A binder for this site must cover exposed hydrophobic side chains while accommodating the acidic and basic groups scattered among them, across strands, loops and short stretches of helix. The target is an AMP-dependent ligase C-terminal domain-containing protein from Candidatus Methanofastidiosa, and the binder is a nanobody, numbered sequentially along its chain. All structures here are predicted, and every binding outcome is computed from them, not measured.

Target sequence: MLIIKGVNVLPSSVEAVVRANPKLTGEYRLVVDRIEHLDVLTVEVEKTAGYKGDLKVLEGIIQRDIKAVLGITPKVAVYEDGTLPRETHKAKRIVDKRKNVWK

Starting nanobody: QVQLQESGGGVVGPGGSLRLACAFSGRTDLILDMAWFRQTPGEERDFVAAIDVRFGYTSYGDFVEGRFTITRDNAKNTVNLQMNFLKPEDTADYYCAALRASRGGELHIYWGQGTQVTVSS

Co-folded model of the target and the binder:
Amino acid sequence: MLIIKGVNVLPSSVEAVVRANPKLTGEYRLVVDRIEHLDVLTVEVEKTAGYKGDLKVLEGIIQRDIKAVLGITPKVAVYEDGTLPRETHKAKRIVDKRKNVWK
Amino acid sequence: QVQLQESGGGVVGPGGSLRLACAFSGRTDLILDMAWFRQTPGEERDFVAAIDVRFGYTSYGDFVEGRFTITRDNAKNTVNLQMNFLKPEDTADYYCAALRASRGGELHIYWGQGTQVTVSS
């Protein structure tokens, strides 16, 4: 479980949104950062090889659907099919950058 | 897995400008951030600037005081540092670094070899 902007974020809630979208492969990752003293969530997903539409349209749909479930607005990064590591454990889908990562 | 090559270092007078470039190659598809650090002999590396390569957010070390600008060129897989109004205290080796997220949520840092910037009085 992640706490972002004082809200509990369950990876399973994000997973449900991602896997309900037929234009996505179902693979995802959550990246959490702190920018200018604010927590920022990025949801990384993969589009299917068959999706030929505008990536900005797809990003907007995913962003809207996640906000509806979480109450916070994420950034969305859409990758080509096969780009993200294949993970079986939800905890391994979390990349937390809120600590000093350059040391 | 990620290779970084800096260029653009050199010697300039005070108040001068230099543009550093960092070309990155290899497994670049999951790079999150690119950064510049600098180091003088006997000191730890100082953070200069960083850019989120996917969304373009930037940050700068306090000593930069608005004088440097980090930019990205995703088509060329490069990150640049425009350095203006250079001072003798900016003299250092400048290192490019990449932050890549891999399987299991693991963060890896890759470093370049460095490029020397000398600001002579």
């Amino acid at each position: 479980m992640l706490i972002i902007k004082g809200v509990n974020v369950l990876p399973s809630s994000v997973e449900a949104v991602v896997r309900a979208n037929p234009k996505l492969t179902g693979e995802y990752r959550l990246v959490v950062d702190r920018i200018e003293h604010l927590d920022v969530l990025t949801v990384e997903v993969e589009k299917t090889a068959g999706y030929k539409g505008d990536l900005k349209v797809l990003e907007g749909i995913i962003q809207r659907d996640i906000k509806a479930v979480l109450g916070i607005t994420p950034k969305v990064a859409v990758y080509e099919d096969g780009t993200l590591p294949r993970e079986t454990h939800k905890a391994k889908r979390i990349v937390d950058k809120r600590k000093n990562v350059w040391k | 897995q990620v290779q970084l090559q800096e260029s653009g270092g050199g010697v300039v007078g005070p108040g001068g400008s230099l543009r550093l470039a960092c070309a990155f190659s290899g497994r670049t598809d999951l790079i999150l951030d690119m950064a510049w650090f600098r180091q003088t002999p006997g000191e730890e590396r100082d953070f200069v600037a960083a850019i989120d390569v996917r969304f373009g957010y930037t940050s700068y070390g306090d000593f930069v005081e608005g004088r440097f600008t980090i930019t990205r060129d995703n088509a060329k897989n490069t990150v640049n540092l425009q350095m203006n109004f250079l001072k003798p205290e900016d003299t250092a080796d400048y290192y490019c670094a990449a932050l890549r997220a891999s399987r299991g949520g693991e963060l890896h840092i890759y470093w370049g070899q460095g490029t020397q910037v000398t600001v002579s009085s």

Each step makes one or more replacements in the working design, meaning the best design so far, and they are carried forward only if predicted binding improves.

The model suggests that D29L with L99F leaves affinity for the target higher than before. In CDR1, Leu29 lies against target Thr83, as the aspartate did. In CDR3, Phe99 keeps the leucine's contact with target Trp102 but gives up Val101, which the binder's framework residues Phe37 and Phe47 now meet. Removing a charge from a packing contact and pairing aromatic rings could each help, but their effects are not separated. Both replacements enter the working design.

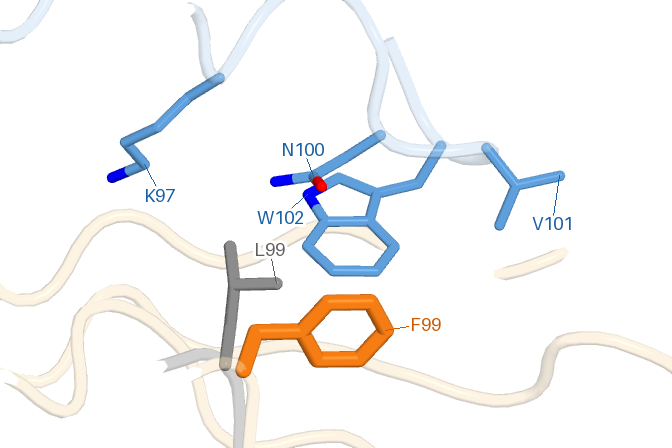
L99F beside target Lys97, Asn100, Val101 and Trp102, with the old side chain gray, the new one orange and target residues blue. Dashes in these pictures mark polar contacts in a single prediction; the discussion ignores those that don't recur across predictions.

Predicted binding by the S102K variant trails that of the working design. Serine and lysine alike only graze target Arg29 and Pro85 from CDR3, while binder Ala35 and Phe47 lose contacts with target Trp102 and Val101, respectively. The added charge finds no partner, and its proximity to an arginine may be unfavorable.

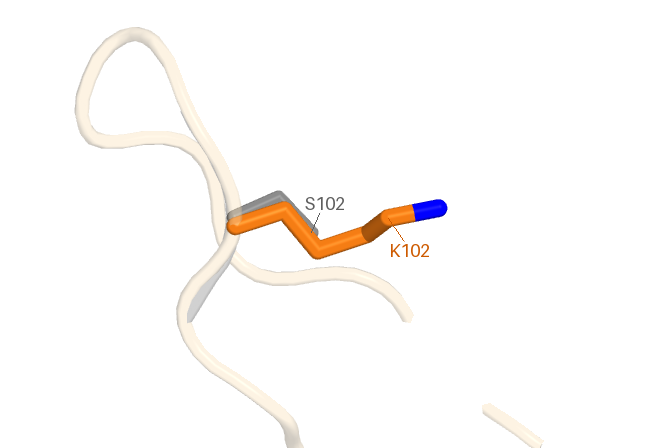
S102K, with no target residue near enough to be drawn.

With Y57F and S102P, computed binding comes out weaker than for the working design. In CDR2, Phe57 still rests on target Ile35 and Lys75, but lacks the hydroxyl that hydrogen-bonded to the lysine. Pro102 skims target Pro85 and no longer reaches Arg29. Either the missing bond or proline's constraint on the loop could be responsible.

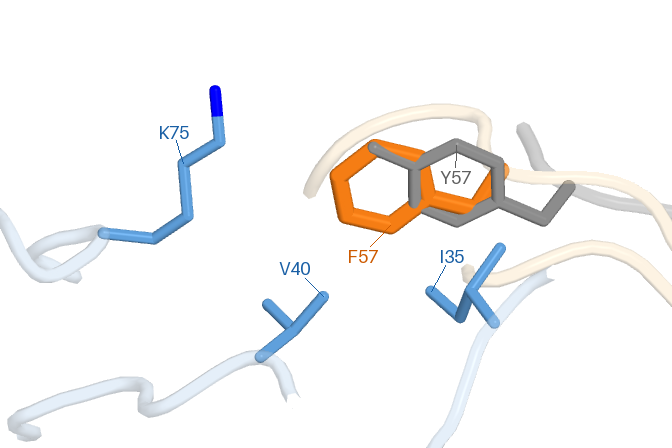
Y57F with target Ile35, Val40 and Lys75.

Should the binder carry F99I, its affinity is expected to fall sharply. Isoleucine touches target Val101 as well as Trp102, but binder Phe37 and Phe47 lose Val101, and binder Leu32 loses target Lys97. A flat ring appears to suit this tryptophan and the surrounding packing better than a branched aliphatic group.

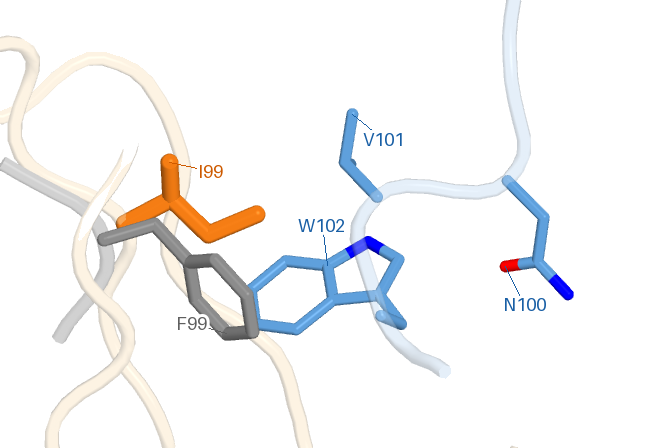
F99I with target Asn100, Val101 and Trp102.

Modelled binding with A35W and R54V worsens greatly, and the complex can no longer be placed reliably. In the working design, the small Ala35 of CDR1 sits against target Trp102, while Arg54 of CDR2 forms a salt bridge with target Glu44 and a hydrogen bond with Tyr79. Tryptophan may crowd the first site, and valine can supply neither polar interaction at the second.

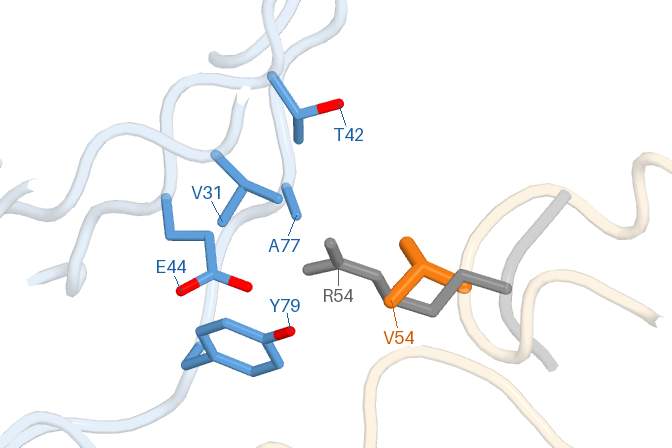
R54V with target Val31, Thr42, Glu44, Ala77 and Tyr79.

The model suggests that L107W leaves affinity far lower than before. Leu107 of CDR3 packs against target Val95, whereas tryptophan meets Val101 instead. Binder Leu30, Leu32 and Phe37 also lose contacts, suggesting that the larger ring unsettles the fit well beyond its own position.

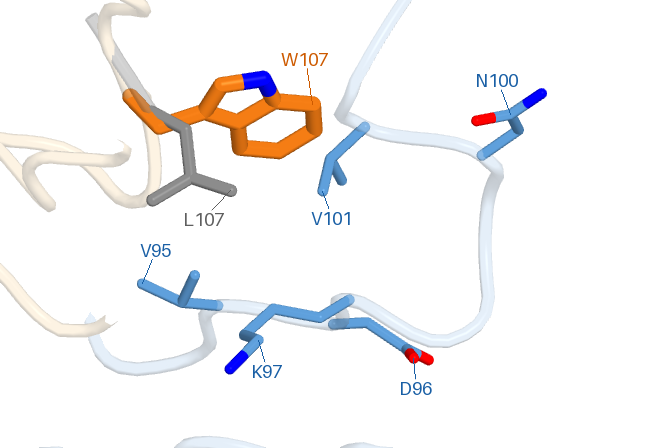
L107W with target Val95, Asp96, Lys97, Asn100 and Val101.

Predicted binding by the F55Y variant surpasses that of the working design. The CDR2 ring rests on target Thr42 and Lys75 both before and after, while binder Leu30 gains contact with target Leu84 and binder Arg54 now packs against its salt-bridge partner, Glu44. The hydroxyl makes no identified hydrogen bond, so the benefit may come from a subtle reseating of the loops. Tyr55 joins the working design.

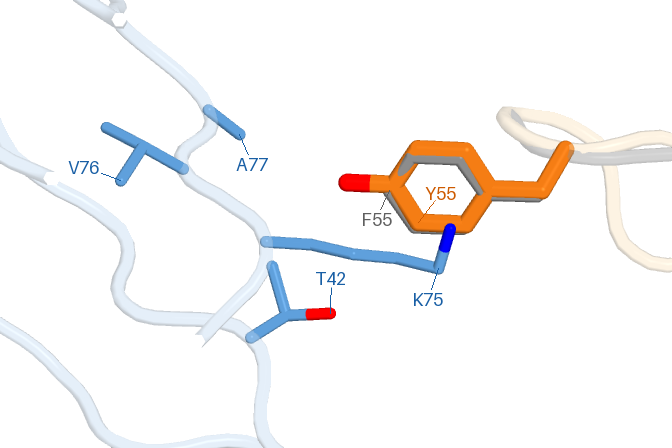
F55Y with target Thr42, Lys75, Val76 and Ala77.

With R54W and S59G, computed binding comes out much weaker, and no dependable complex emerges. Tryptophan cannot reproduce the arginine's charge pairing with target Glu44, and glycine removes the CDR2 serine side chain that touched target Trp102. Both losses are plausible causes.

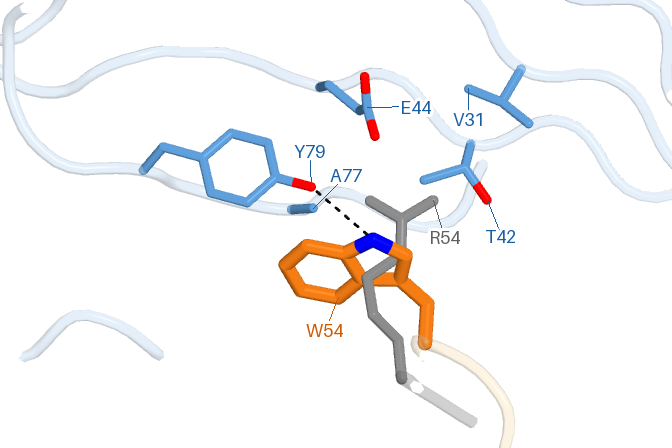
R54W with target Val31, Thr42, Glu44, Ala77 and Tyr79.

Should the binder carry A101P and G105S, its affinity is expected to drop steeply, with its position on the target uncertain. Both CDR3 residues originally bind through the main chain: Ala101 hydrogen-bonds to target Arg29 while touching Val95, and Gly105 bonds to the backbone of target Lys92. Proline and serine each narrow the available backbone conformations, which may disrupt this arrangement.

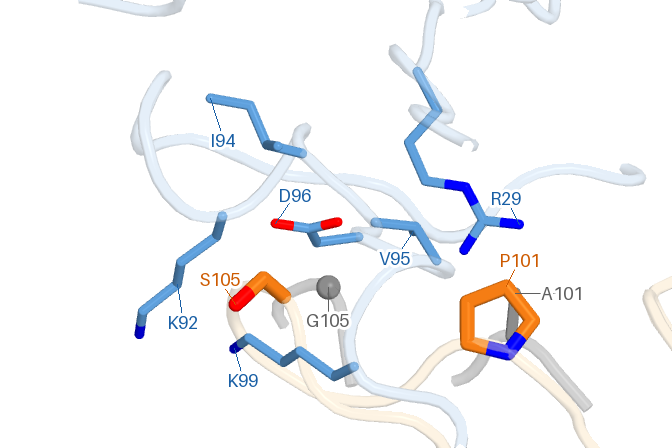
G105S and A101P laid onto the earlier design's pose, near target Arg29, Lys92, Ile94 and Val95.

Modelled binding with D52G and L107E worsens markedly, leaving no trustworthy binding geometry. Asp52 of CDR2 lies near the like charge of target Asp33, but also forms a salt bridge with target Lys97, and glycine removes both interactions. Glutamate meanwhile puts a charge where leucine covered target Val95, probably a poor exchange.

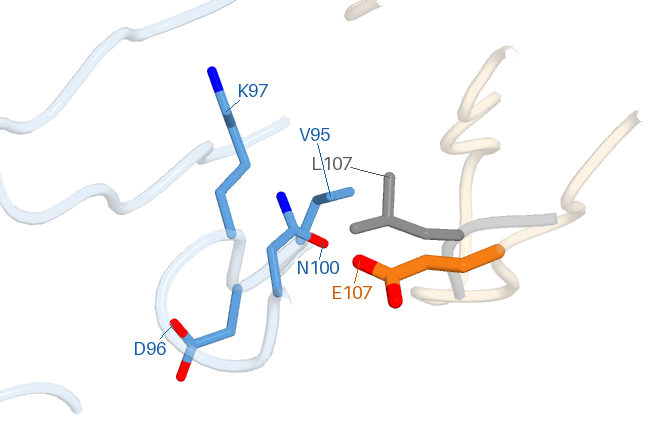
L107E laid onto the earlier design's pose, near target Val95, Asp96, Lys97 and Asn100.

The model suggests that Y57D with S102F leaves affinity far lower than before. Asp57 keeps contact with target Ile35 but loses both the packing and the hydrogen bond to Lys75, despite its complementary charge. Phe102 only brushes target Arg29, with which the serine has a backbone hydrogen bond in the current working design. Binder Tyr55 also comes away from target Thr42.

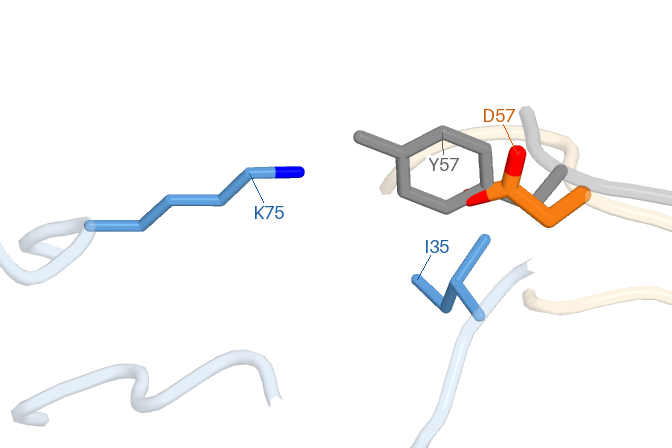
Y57D with target Ile35 and Lys75.

Predicted binding by the variant with L30Q and Y57W falls far behind that of the working design, and its placement is unresolved. Leu30 of CDR1 packs against target Tyr79, Thr83 and Leu84, a largely nonpolar patch likely to suit an amide poorly. Tryptophan remains aromatic at position 57, but changes the ring's shape and lacks the hydroxyl that engaged target Lys75.

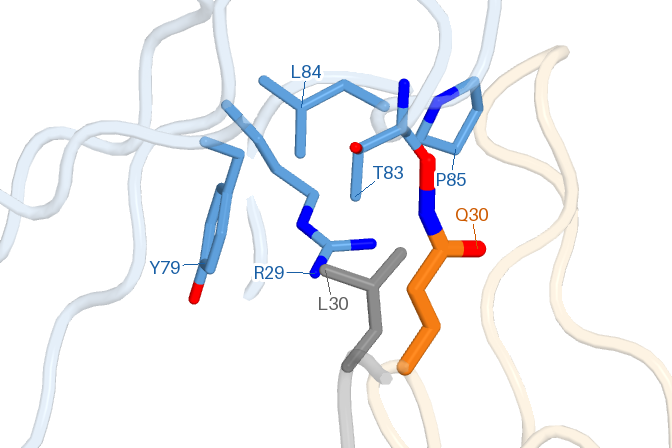
L30Q with target Arg29, Tyr79, Thr83, Leu84 and Pro85.

With Y57V and A101Q, computed binding comes out much weaker, without a credible docked arrangement. Valine has neither the reach nor the hydroxyl that tyrosine offers target Lys75. Glutamine adds polar bulk where alanine fitted against target Val95 and bonded through its backbone to Arg29. Either could account for the decline.

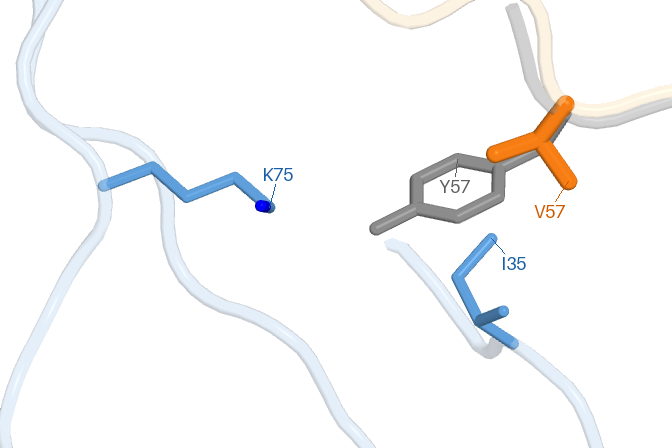
Y57V laid onto the earlier design's pose, near target Ile35 and Lys75.

Should the binder carry Y57D alone, its affinity is expected to fall. Aspartate again touches target Ile35 and loses Lys75, and a new contact between binder Leu107 and target Lys97 does not compensate. The decline is smaller than when S102F accompanies it, implying that phenylalanine at binder position 102 adds a cost in that pairing.

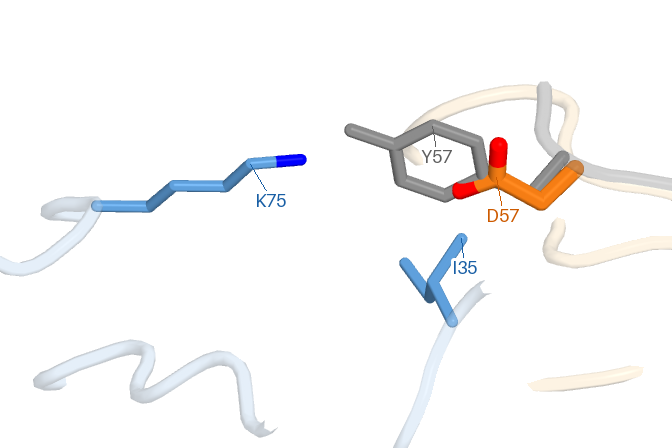
Y57D as a single replacement, with target Ile35 and Lys75.

Modelled binding with Y55F and G104K worsens greatly. Phe55 keeps the contacts with target Thr42 and Lys75 but reverses the earlier favorable replacement. In CDR3, Lys104 forfeits glycine's backbone hydrogen bond to target Glu87 and merely grazes Lys92, while binder Gly105 loses its own bond to that lysine. The disturbed loop probably compounds the cost of the reversal.

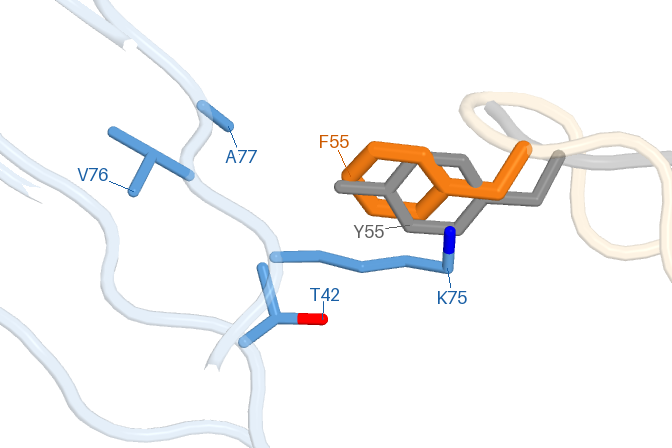
Y55F with target Thr42, Lys75, Val76 and Ala77.

The model suggests that L29H leaves affinity far lower than before. Histidine lies against target Thr83 just as leucine does, so the contacts do not explain the loss. Leucine is favored here over both histidine and, with the caveat that L99F came alongside, the original aspartate, perhaps because it is nonpolar.

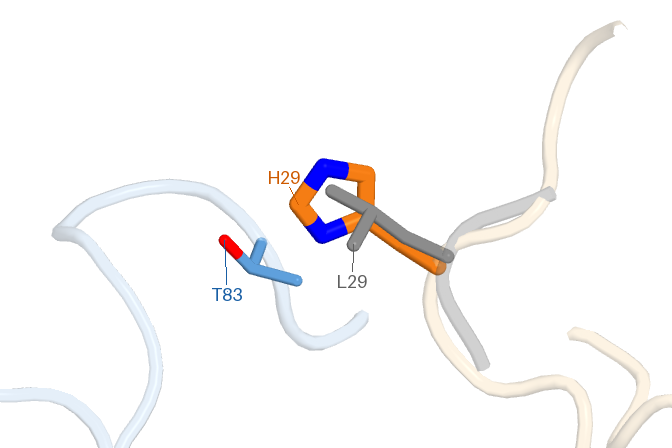
L29H with target Thr83.

Predicted binding by the variant with D33L and Y55R trails the working design by a wide margin, and no reliable complex forms. The binder's Asp33, in CDR1, makes a salt bridge with target Lys97, hydrogen-bonds to Asn100 and touches Trp102; leucine cannot provide the polar interactions. Arginine at position 55 would also bring positive charge toward target Lys75.

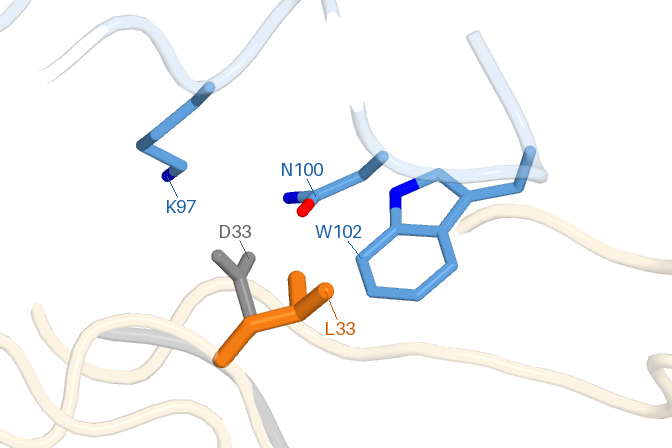
D33L laid onto the earlier design's pose, near target Lys97, Asn100 and Trp102.

With S59F and L107N, computed binding comes out much weaker, and the orientation is again uncertain. Phenylalanine may be too large for the space serine occupies beside target Trp102, while asparagine weakens the hydrophobic cover of target Val95. Their contributions cannot be told apart.

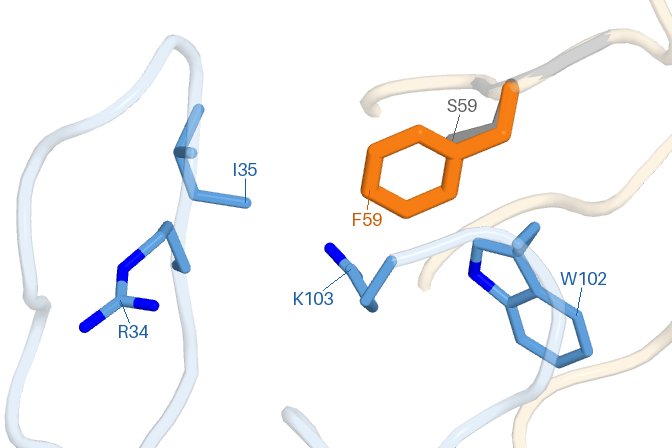
S59F laid onto the earlier design's pose, near target Arg34, Ile35, Trp102 and Lys103.

The best design overall carries D29L, F55Y and L99F. It is predicted to bind far better than the starting nanobody, with a confidently modelled interface.

Final nanobody: QVQLQESGGGVVGPGGSLRLACAFSGRTLLILDMAWFRQTPGEERDFVAAIDVRYGYTSYGDFVEGRFTITRDNAKNTVNLQMNFLKPEDTADYYCAAFRASRGGELHIYWGQGTQVTVSS

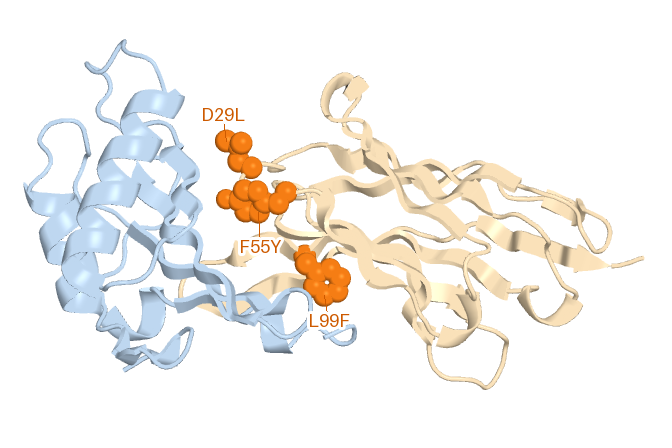
The whole final complex, with the target pale blue, the binder pale orange and side chains that differ from the start as orange spheres.

The predictions favor a binder that surrounds target Val101 and Trp102 with aromatic rings at positions 37, 47 and 99, alongside small residues at 35, 50 and 59. They favor leucine at 29 and 30, facing the patch around target Thr83, and at 107, over target Val95. Tyrosines at 55 and 57 suit target Lys75, the latter adding a hydrogen bond. The best design also retains Arg54 opposite target Glu44, Asp33 and Asp52 opposite target Lys97, and a CDR3 whose small Ala101, Ser102, Gly104 and Gly105 present their backbone to target Arg29, Glu87 and Lys92.

Single replacements argue against isoleucine at binder position 99, tryptophan at 107, histidine at 29, aspartate at 57 and lysine at 102. Paired replacements suggest, less directly, avoiding broken salt bridges, polar groups in place of the packing leucines, and added bulk or rigidity beside target Trp102 or within the backbone-bonded stretch of CDR3.